A methionine near the end of the target chain offers a binder two kinds of grip: a backbone to hydrogen-bond with and a flexible, nonpolar side chain to lean on. The target is the cell division protein SepF from Acaryochloris, and the binder is a nanobody.

Target sequence: MDNLLPFQAISPHKIRVFHPKSFEDAQEAINAMKTDDMLLVNLAALENKLAQRLTDYLAGSTFALSGERMEIGRGVFLFAPPSFLISRMMASA

Starting nanobody: EVQLLESGGGLVQPGGSLRLSCAASGFTLSDYTVSWVRQAPGKGPEWVSGIIDIGGILYYARSVEGRFTISRDNSKNTLYLQMNSLRAEDTAVYYCAKFLEEDDPIISVDKSHRGQGTLVTVSS

This is the structural model for those sequences.
Amino acid sequence: MDNLLPFQAISPHKIRVFHPKSFEDAQEAINAMKTDDMLLVNLAALENKLAQRLTDYLAGSTFALSGERMEIGRGVFLFAPPSFLISRMMASA
Amino acid sequence: EVQLLESGGGLVQPGGSLRLSCAASGFTLSDYTVSWVRQAPGKGPEWVSGIIDIGGILYYARSVEGRFTISRDNSKNTLYLQMNSLRAEDTAVYYCAKFLEEDDPIISVDKSHRGQGTLVTVSS
Repeated sequence: MDNLLPFQAISPHKIRVFHPKSFEDAQEAINAMKTDDMLLVNLAALENKLAQRLTDYLAGSTFALSGERMEIGRGVFLFAPPSFLISRMMASA
Repeated sequence: EVQLLESGGGLVQPGGSLRLSCAASGFTLSDYTVSWVRQAPGKGPEWVSGIIDIGGILYYARSVEGRFTISRDNSKNTLYLQMNSLRAEDTAVYYCAKFLEEDDPIISVDKSHRGQGTLVTVSS
């Protein structure tokens, strides 16, 4: 228990994975993006109305932060703050 | 028992190139988000690049755009970082990190597994 990773405590977070079930969860996701984290957000388990509202909220917030959004699967999104670039992996061998 | 073993660091002149390797054991690289993190002297850790297992997405810090290329060889369970056009500010210990599976609404990288690191020094 004394052997914490050296860069965990105050270290920049890299990717946060969310399965938001509420608006409060989405608000925590936006706060993470403000600290320069990328977000992987899975909305696939939500009812369509809530999923749409959370998607709109996150998209608008991401735009306000000058970030990027990419839908990477049905109901699964990647949100990137402006300090990162995202692209699809080439499928070559 | 998850292990990550970084190698390939060294001393290189500005403008030079290095290829870092991360041999993984105890898990299959392609099943997880994996990334390179670096820590320069006097600074906190900085995320450099990674591969997201869902959707096949690559990501890079803007500071390394066009200079670094992440890749993996699934047959060797090994992650790579090709570093070109190296600059003094790239001097750091580079770590390979595995992210934990997501089972709850919020995951941080607090419990990511990482190796011992490999030192890259860019200096004349």

Numbering runs sequentially along each chain, with no antibody scheme. The methionine is target Met89. At the start, the nanobody's CDR2 and the framework after it pair backbone to backbone with target Ser83, Leu85, Ser87 and Met89, while CDR2 side chains cover target Met70, Ile72 and Leu78. All structures and changes in binding here are predictions; none is a measurement. Each step alters the template, meaning the best design so far.

Step 1 changes Gly56 to Pro in CDR2, and predicted affinity rises. Glycine makes a backbone hydrogen bond with target Met89. Proline keeps it and also lays its ring against the methionine, while binder Ile57 gains contact with target Leu78 and Ile86. Added nonpolar contact and a stiffer loop are both plausible reasons for the gain. Pro56 enters the template.

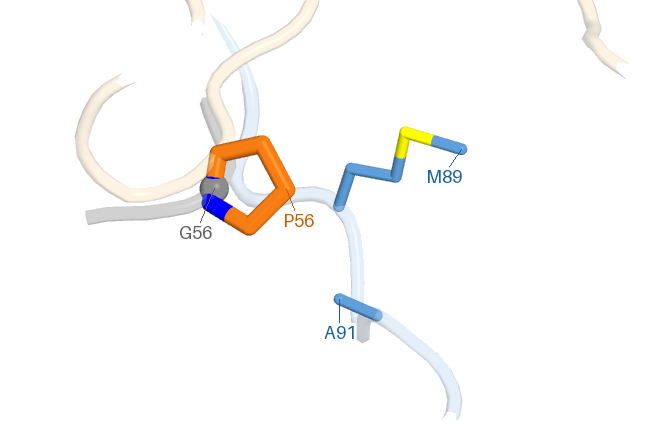
Gly56 to Pro beside target Met89 and Ala91, with the old side chain in gray, the new one in orange and target residues in blue. The close-ups each come from a single predicted structure, whose polar contacts are dashed; some don't hold up in repeat predictions, and the text doesn't count them.

Step 2, Ile52 to Val in CDR2, is predicted to weaken binding. Isoleucine rests against target Leu78, but the variant cannot be placed reliably, so its contacts are unknown. Valine is one carbon smaller and may fall short of the leucine. The template keeps Ile52.

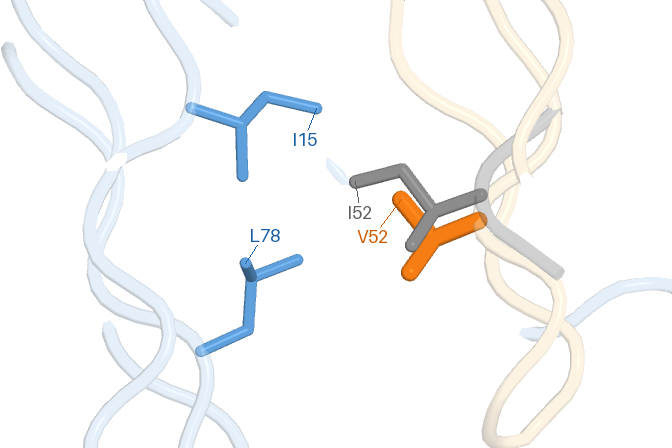
Ile52 to Val, with target Ile15 and Leu78.

In step 3, Ile57 to Val in CDR2 is expected to enhance affinity. Isoleucine touches target Met70, Ile72 and Leu78, along with Ile86, Ser87 and Arg88. Valine keeps the first group, a hydrophobic patch, and lets go of the second. Perhaps the smaller side chain fills the patch without crowding the neighboring strand; more contact need not mean a better fit. Val57 is carried forward.

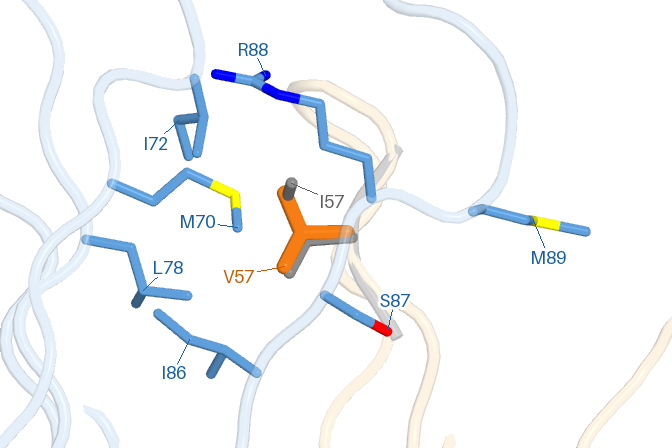
Ile57 to Val among target Met70, Ile72, Leu78 and Ile86 through Met89.

Step 4 changes Ile52 to Ala, and the design ranks far worse. In the current template this isoleucine lies against both Ile15 and Leu78 of the target. The variant yields no dependable bound arrangement, but a lone methyl group is unlikely to span those residues. Taken with valine, the result suggests that the more this side chain is shortened, the greater the cost.

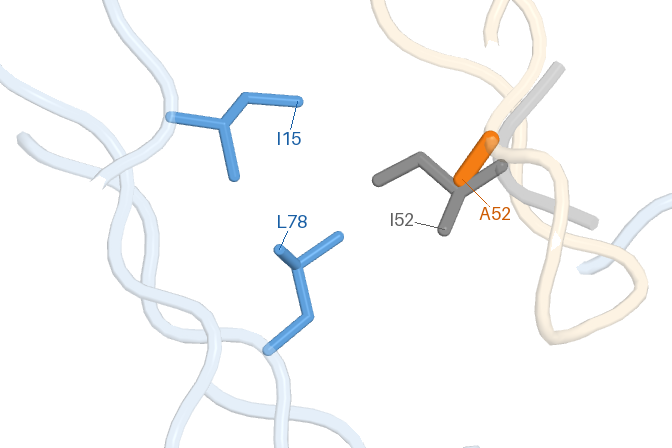
Ile52 to Ala, with target Ile15 and Leu78.

Step 5 combines Leu100 to Val and Ser112 to Phe in CDR3, and predicted affinity falls. Neither position has a lasting contact with the target before or after, although binder Ile107 loses its packing against target Ile15. An indirect change in loop shape is possible, but the contacts give no clear explanation and single out neither substitution. Both are dropped.

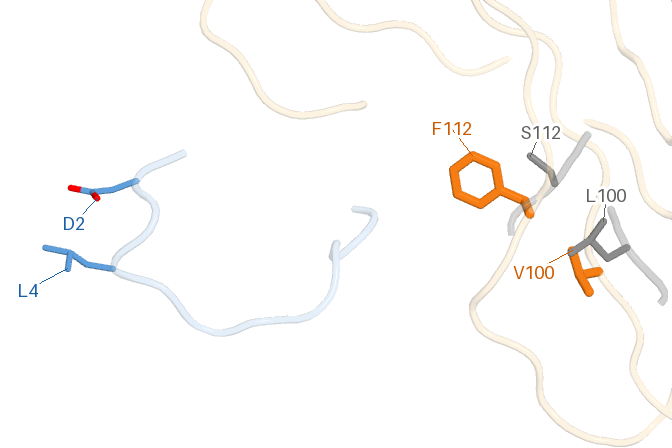
Leu100 to Val and Ser112 to Phe, with target Asp2 and Leu4.

Leu58 to Ser in CDR2 and Leu100 to Phe in CDR3, paired in step 6, are expected to reduce affinity. Leu58 makes a backbone hydrogen bond with target Ser87 and leans on Met89. Serine keeps both and adds hydrogen bonding to Ser87, while position 100 stays unengaged. The nanobody shifts, however, and its Val57, Arg72 and Ile107 lose packing with target Leu78, Met89 and Ile15, respectively. New polar bonds must compete with water and may not repay that loss, though either substitution could be responsible. The template stands.

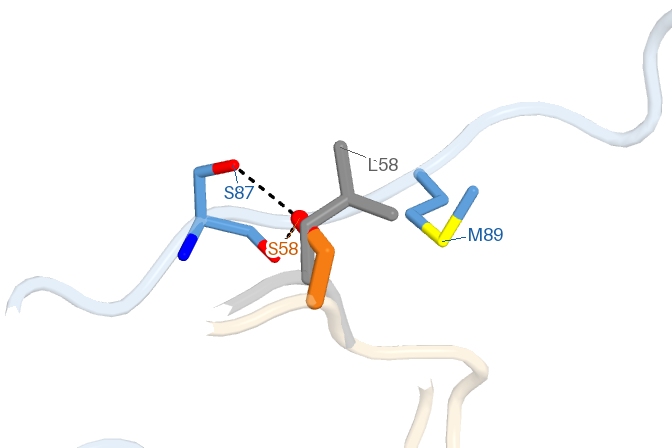
Leu58 to Ser beside target Ser87 and Met89.

Step 7 changes Tyr59 to Val in CDR2 and leaves predicted affinity about the same. Valine touches target Met38 and Phe84, as tyrosine does, so an aromatic ring seems unnecessary here. The nanobody moves, with binder Ile52 leaving target Ile15 and Leu78 and binder Val57 also leaving Leu78. Why these losses carry no evident cost is unclear. Tyr59 stays.

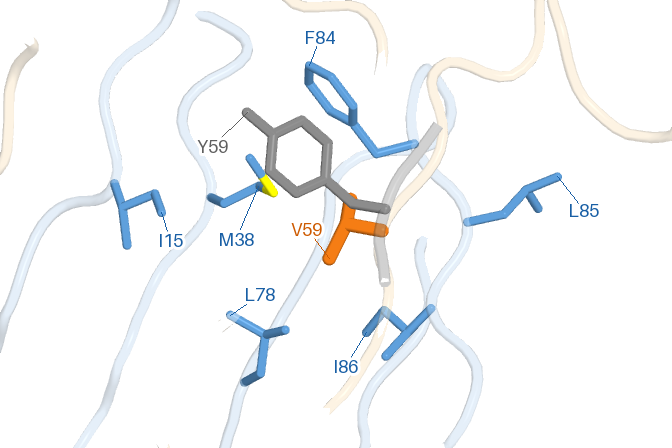
Tyr59 to Val among target Ile15, Met38, Leu78 and Phe84 through Ile86.

With His113 to Met in CDR3, step 8 ranks about level with the template. Histidine has no settled partner, whereas methionine reaches target Leu4, Leu5 and Pro6, and binder Val37 picks up target Phe7. These nonpolar residues suit methionine, but they lie near the target's N-terminus, which may be too mobile to reward the contact. The substitution is not kept.

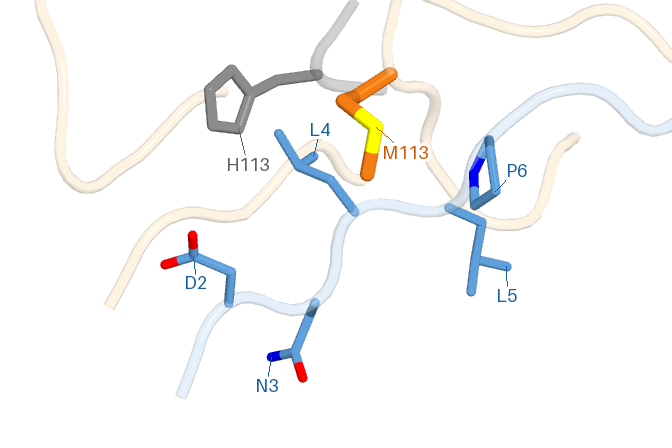
His113 to Met, with target residues Asp2 through Pro6.

Step 9 pairs Val57 to Ile in CDR2 with Ile107 to Ala in CDR3, and predicted affinity falls sharply. Ile57 again extends to target Ser87 and Arg88. Ala107 retains both the backbone hydrogen bond and the packing with target Ile15, though it has much less nonpolar surface to offer. Binder Ile52 loses target Ile15, and binder Val37 gains target Phe7. Step 3 suggests that restoring Ile57 costs something, and thinner cover over Ile15 may add to it, but alanine is not tested alone. Neither is adopted.

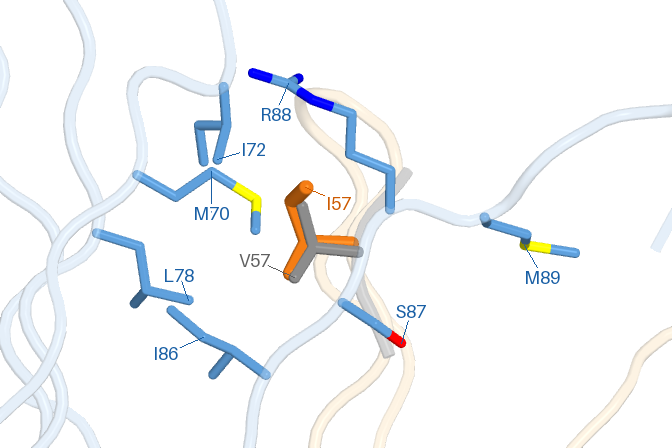
Val57 to Ile among target Met70, Ile72, Leu78 and Ile86 through Met89.

Step 10, Ser112 to Val in CDR3, is predicted to weaken binding. Neither residue engages the target consistently, but binder Ile52 loses touch with target Ile15. That loss also occurs without penalty in step 7, so it is an incomplete explanation. The loop itself may prefer a small polar residue here, which would also fit step 5. Ser112 remains.

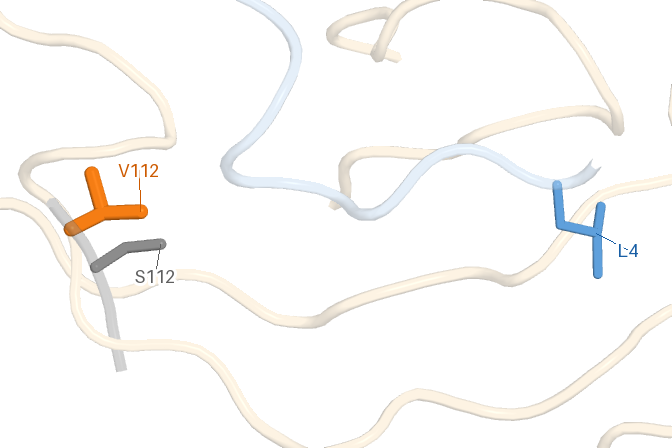
Ser112 to Val, with target Leu4.

In step 11, Leu100 to Gln makes no appreciable difference to predicted binding. Neither side chain holds on to the target, which probably explains why a polar amide can stand in for a hydrocarbon at this CDR3 position. The template keeps leucine.

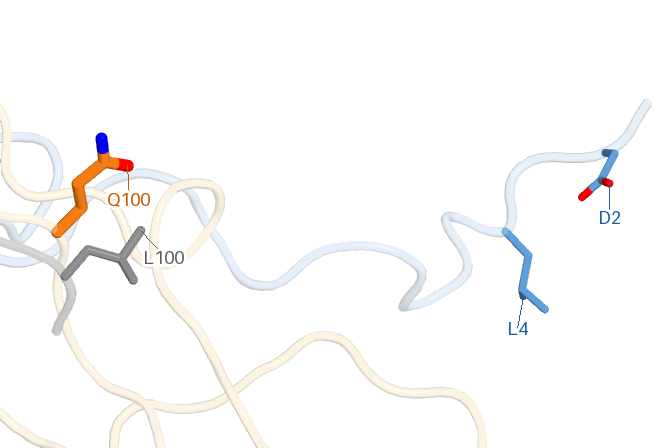
Leu100 to Gln, with target Asp2 and Leu4.

Step 12 introduces Ile106 to Asp and Val109 to Glu in CDR3, a pair predicted to strengthen binding. Ile106 rests against target Arg16, whereas aspartate has no persistent contact, and position 109 has none in either form. Elsewhere, binder Phe99 gains target Val17 as binder Ile107 gives up its packing on target Ile15. Carboxylates are more comfortable in water than the nonpolar groups they replace, and may let the loop settle with Phe99 against the target. That is an inference, and the credit belongs to the pair. Both join the template.

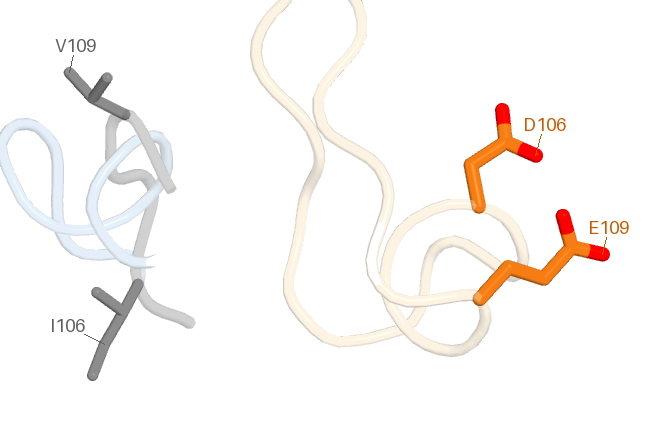
Ile106 to Asp and Val109 to Glu, with the old binder laid onto the new pose and no target residue near enough to draw.

Step 13 changes Leu58 to Tyr in CDR2 and ranks worse. Tyrosine preserves the backbone bond with target Ser87 and the contact with Met89, and reaches target Arg88 and Met90 too. Meanwhile binder Ile51 parts from Met89, and backbone hydrogen bonds are lost between binder Gly55 and target Ile72 and between binder Pro56 and target Met89. The large ring seems to find room at the expense of its neighbors. Leu58 is retained.

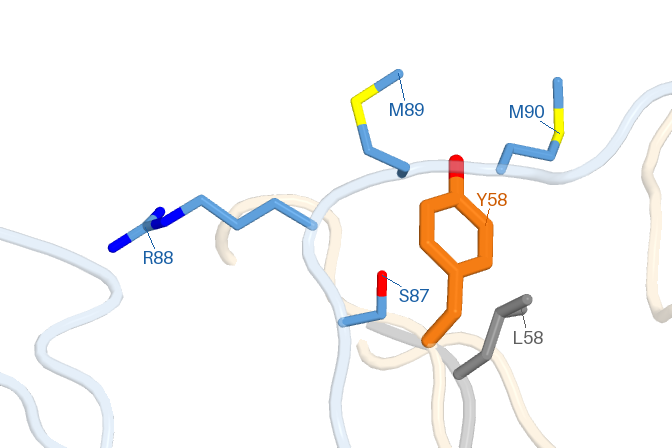
Leu58 to Tyr beside target Ser87, Arg88, Met89 and Met90.

Tyr59 to Phe, in step 14, is expected to reduce affinity. The ring still meets target Met38 and Phe84, and binder Val57 gains target Ile86. However, binder Gly55 loses its backbone bond with target Ile72, and binder Phe99 leaves target Val17. A simple need for the hydroxyl does not fit, since valine also lacks it and is tolerated on an earlier template. The cost may instead lie in those changes elsewhere. Tyrosine stays.

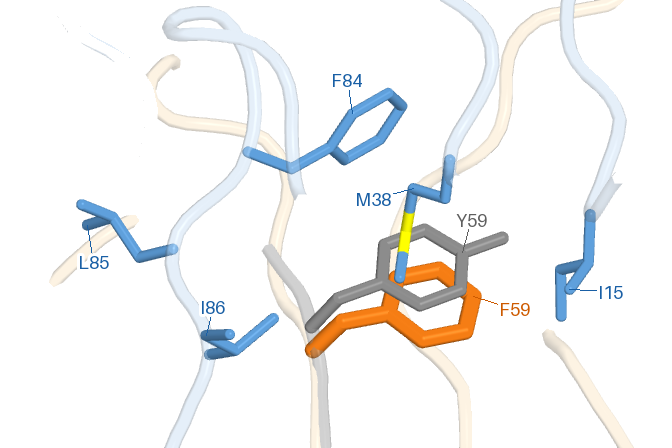
Tyr59 to Phe among target Ile15, Met38 and Phe84 through Ile86.

Step 15 combines Gly55 to Glu with Leu58 to Ile in CDR2, and the design ranks far worse. Glutamate lies against target Ile72 but lacks glycine's backbone hydrogen bond to it. Ile58 keeps leucine's contacts with target Ser87 and Met89, and binder Val37 gains target Phe7. Glycine can adopt backbone angles that strain other residues, and a charge is a poor neighbor for isoleucine. Position 55 is therefore a plausible cause, though the altered branching at 58 may contribute. Both are discarded.

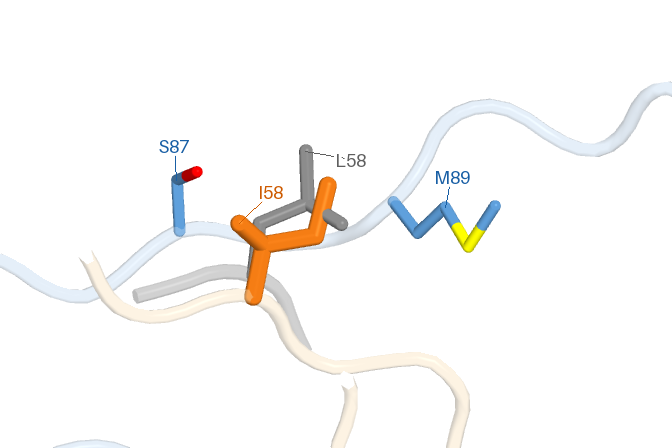
Leu58 to Ile beside target Ser87 and Met89.

In step 16, Gly55 to Phe and Pro56 to Trp are together predicted to weaken binding greatly. Phe55 contacts target Leu40 and Ile72, but the backbone bond to Ile72 is gone. Trp56 keeps proline's bond and packing with target Met89 and adds Ala91. The nanobody is displaced, and its Trp47, Ile52 and Ile54 separate from target Lys14, Leu78 and Ile72, respectively. Two bulky rings probably exceed what this turn can accommodate, though their shares cannot be separated. The template is unchanged.

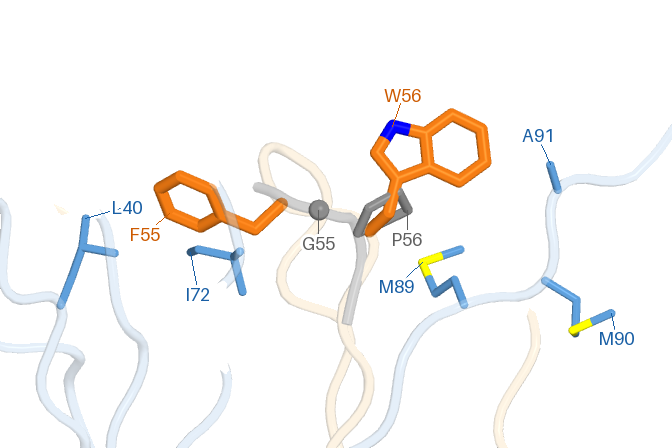
Gly55 to Phe and Pro56 to Trp, with target Leu40, Ile72 and Met89 through Ala91.

Step 17 makes Val57 to Ser in CDR2 and Ala97 to Leu in CDR3, and predicted affinity falls steeply. Val57 sits on target Met70, Ile72 and Leu78, while Ala97 has no regular target contact. The variant's placement is too uncertain to read new contacts from. A hydroxyl would suit the hydrophobic patch poorly, and leucine could crowd the base of CDR3; either or both may be at work. Neither is kept.

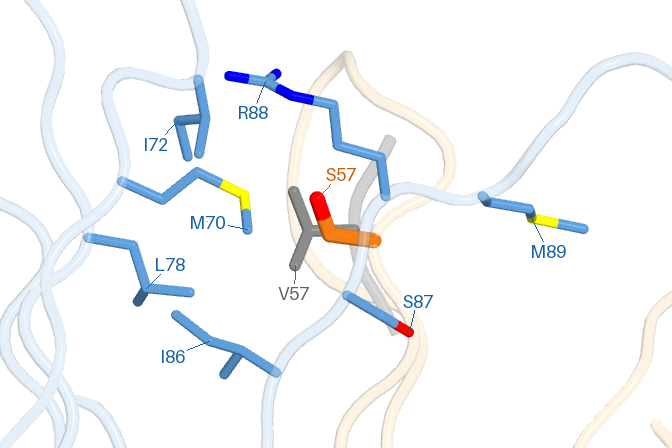
Val57 to Ser, with the variant laid onto the earlier design's pose among target Met70, Ile72, Leu78 and Ile86 through Met89.

The best design overall is the template from step 12, carrying Gly56 to Pro, Ile57 to Val, Ile106 to Asp and Val109 to Glu. It ranks far better than the start, and its interface is predicted with confidence.

Final nanobody: EVQLLESGGGLVQPGGSLRLSCAASGFTLSDYTVSWVRQAPGKGPEWVSGIIDIGPVLYYARSVEGRFTISRDNSKNTLYLQMNSLRAEDTAVYYCAKFLEEDDPDISEDKSHRGQGTLVTVSS

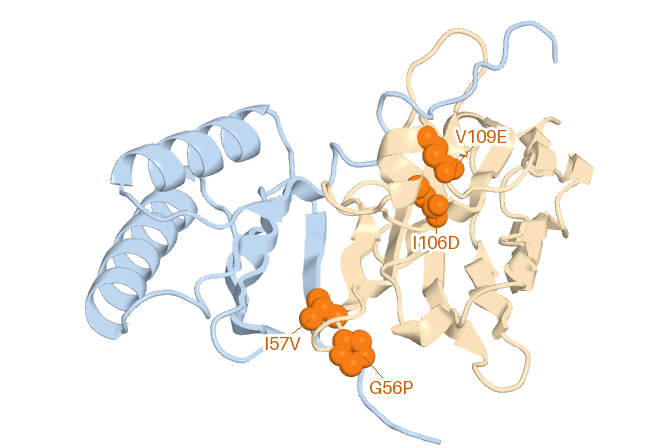
The final complex, with the target in pale blue, the binder in pale orange and the side chains that differ from the start as orange spheres.

Against this target, the predictions favor backbone pairing supported by closely fitted nonpolar side chains. Binder Pro56, Leu58, Tyr60 and Arg62 pair with target Met89, Ser87, Leu85 and Ser83, and binder Gly55 bonds to target Ile72. Around them, binder Trp47 and Tyr59 cover target Phe84, and binder Phe99 meets target Ile15 and Val17.

Position 52 does best with isoleucine's full reach toward target Ile15 and Leu78, whereas 57 prefers the smaller valine on target Met70, Ile72 and Leu78. Proline at 56 and leucine at 58 suit target Met89. Glycine is the safest choice at 55, although its replacements are only tested in pairs. At 59, tyrosine and valine fare about equally, while phenylalanine ranks below tyrosine. In CDR3, the predictions favor serine at 112 and the acidic pair at 106 and 109. They disfavor shortening Ile52, and adding bulk at 55, 56 or 58 that gains side-chain contact at the price of backbone hydrogen bonds.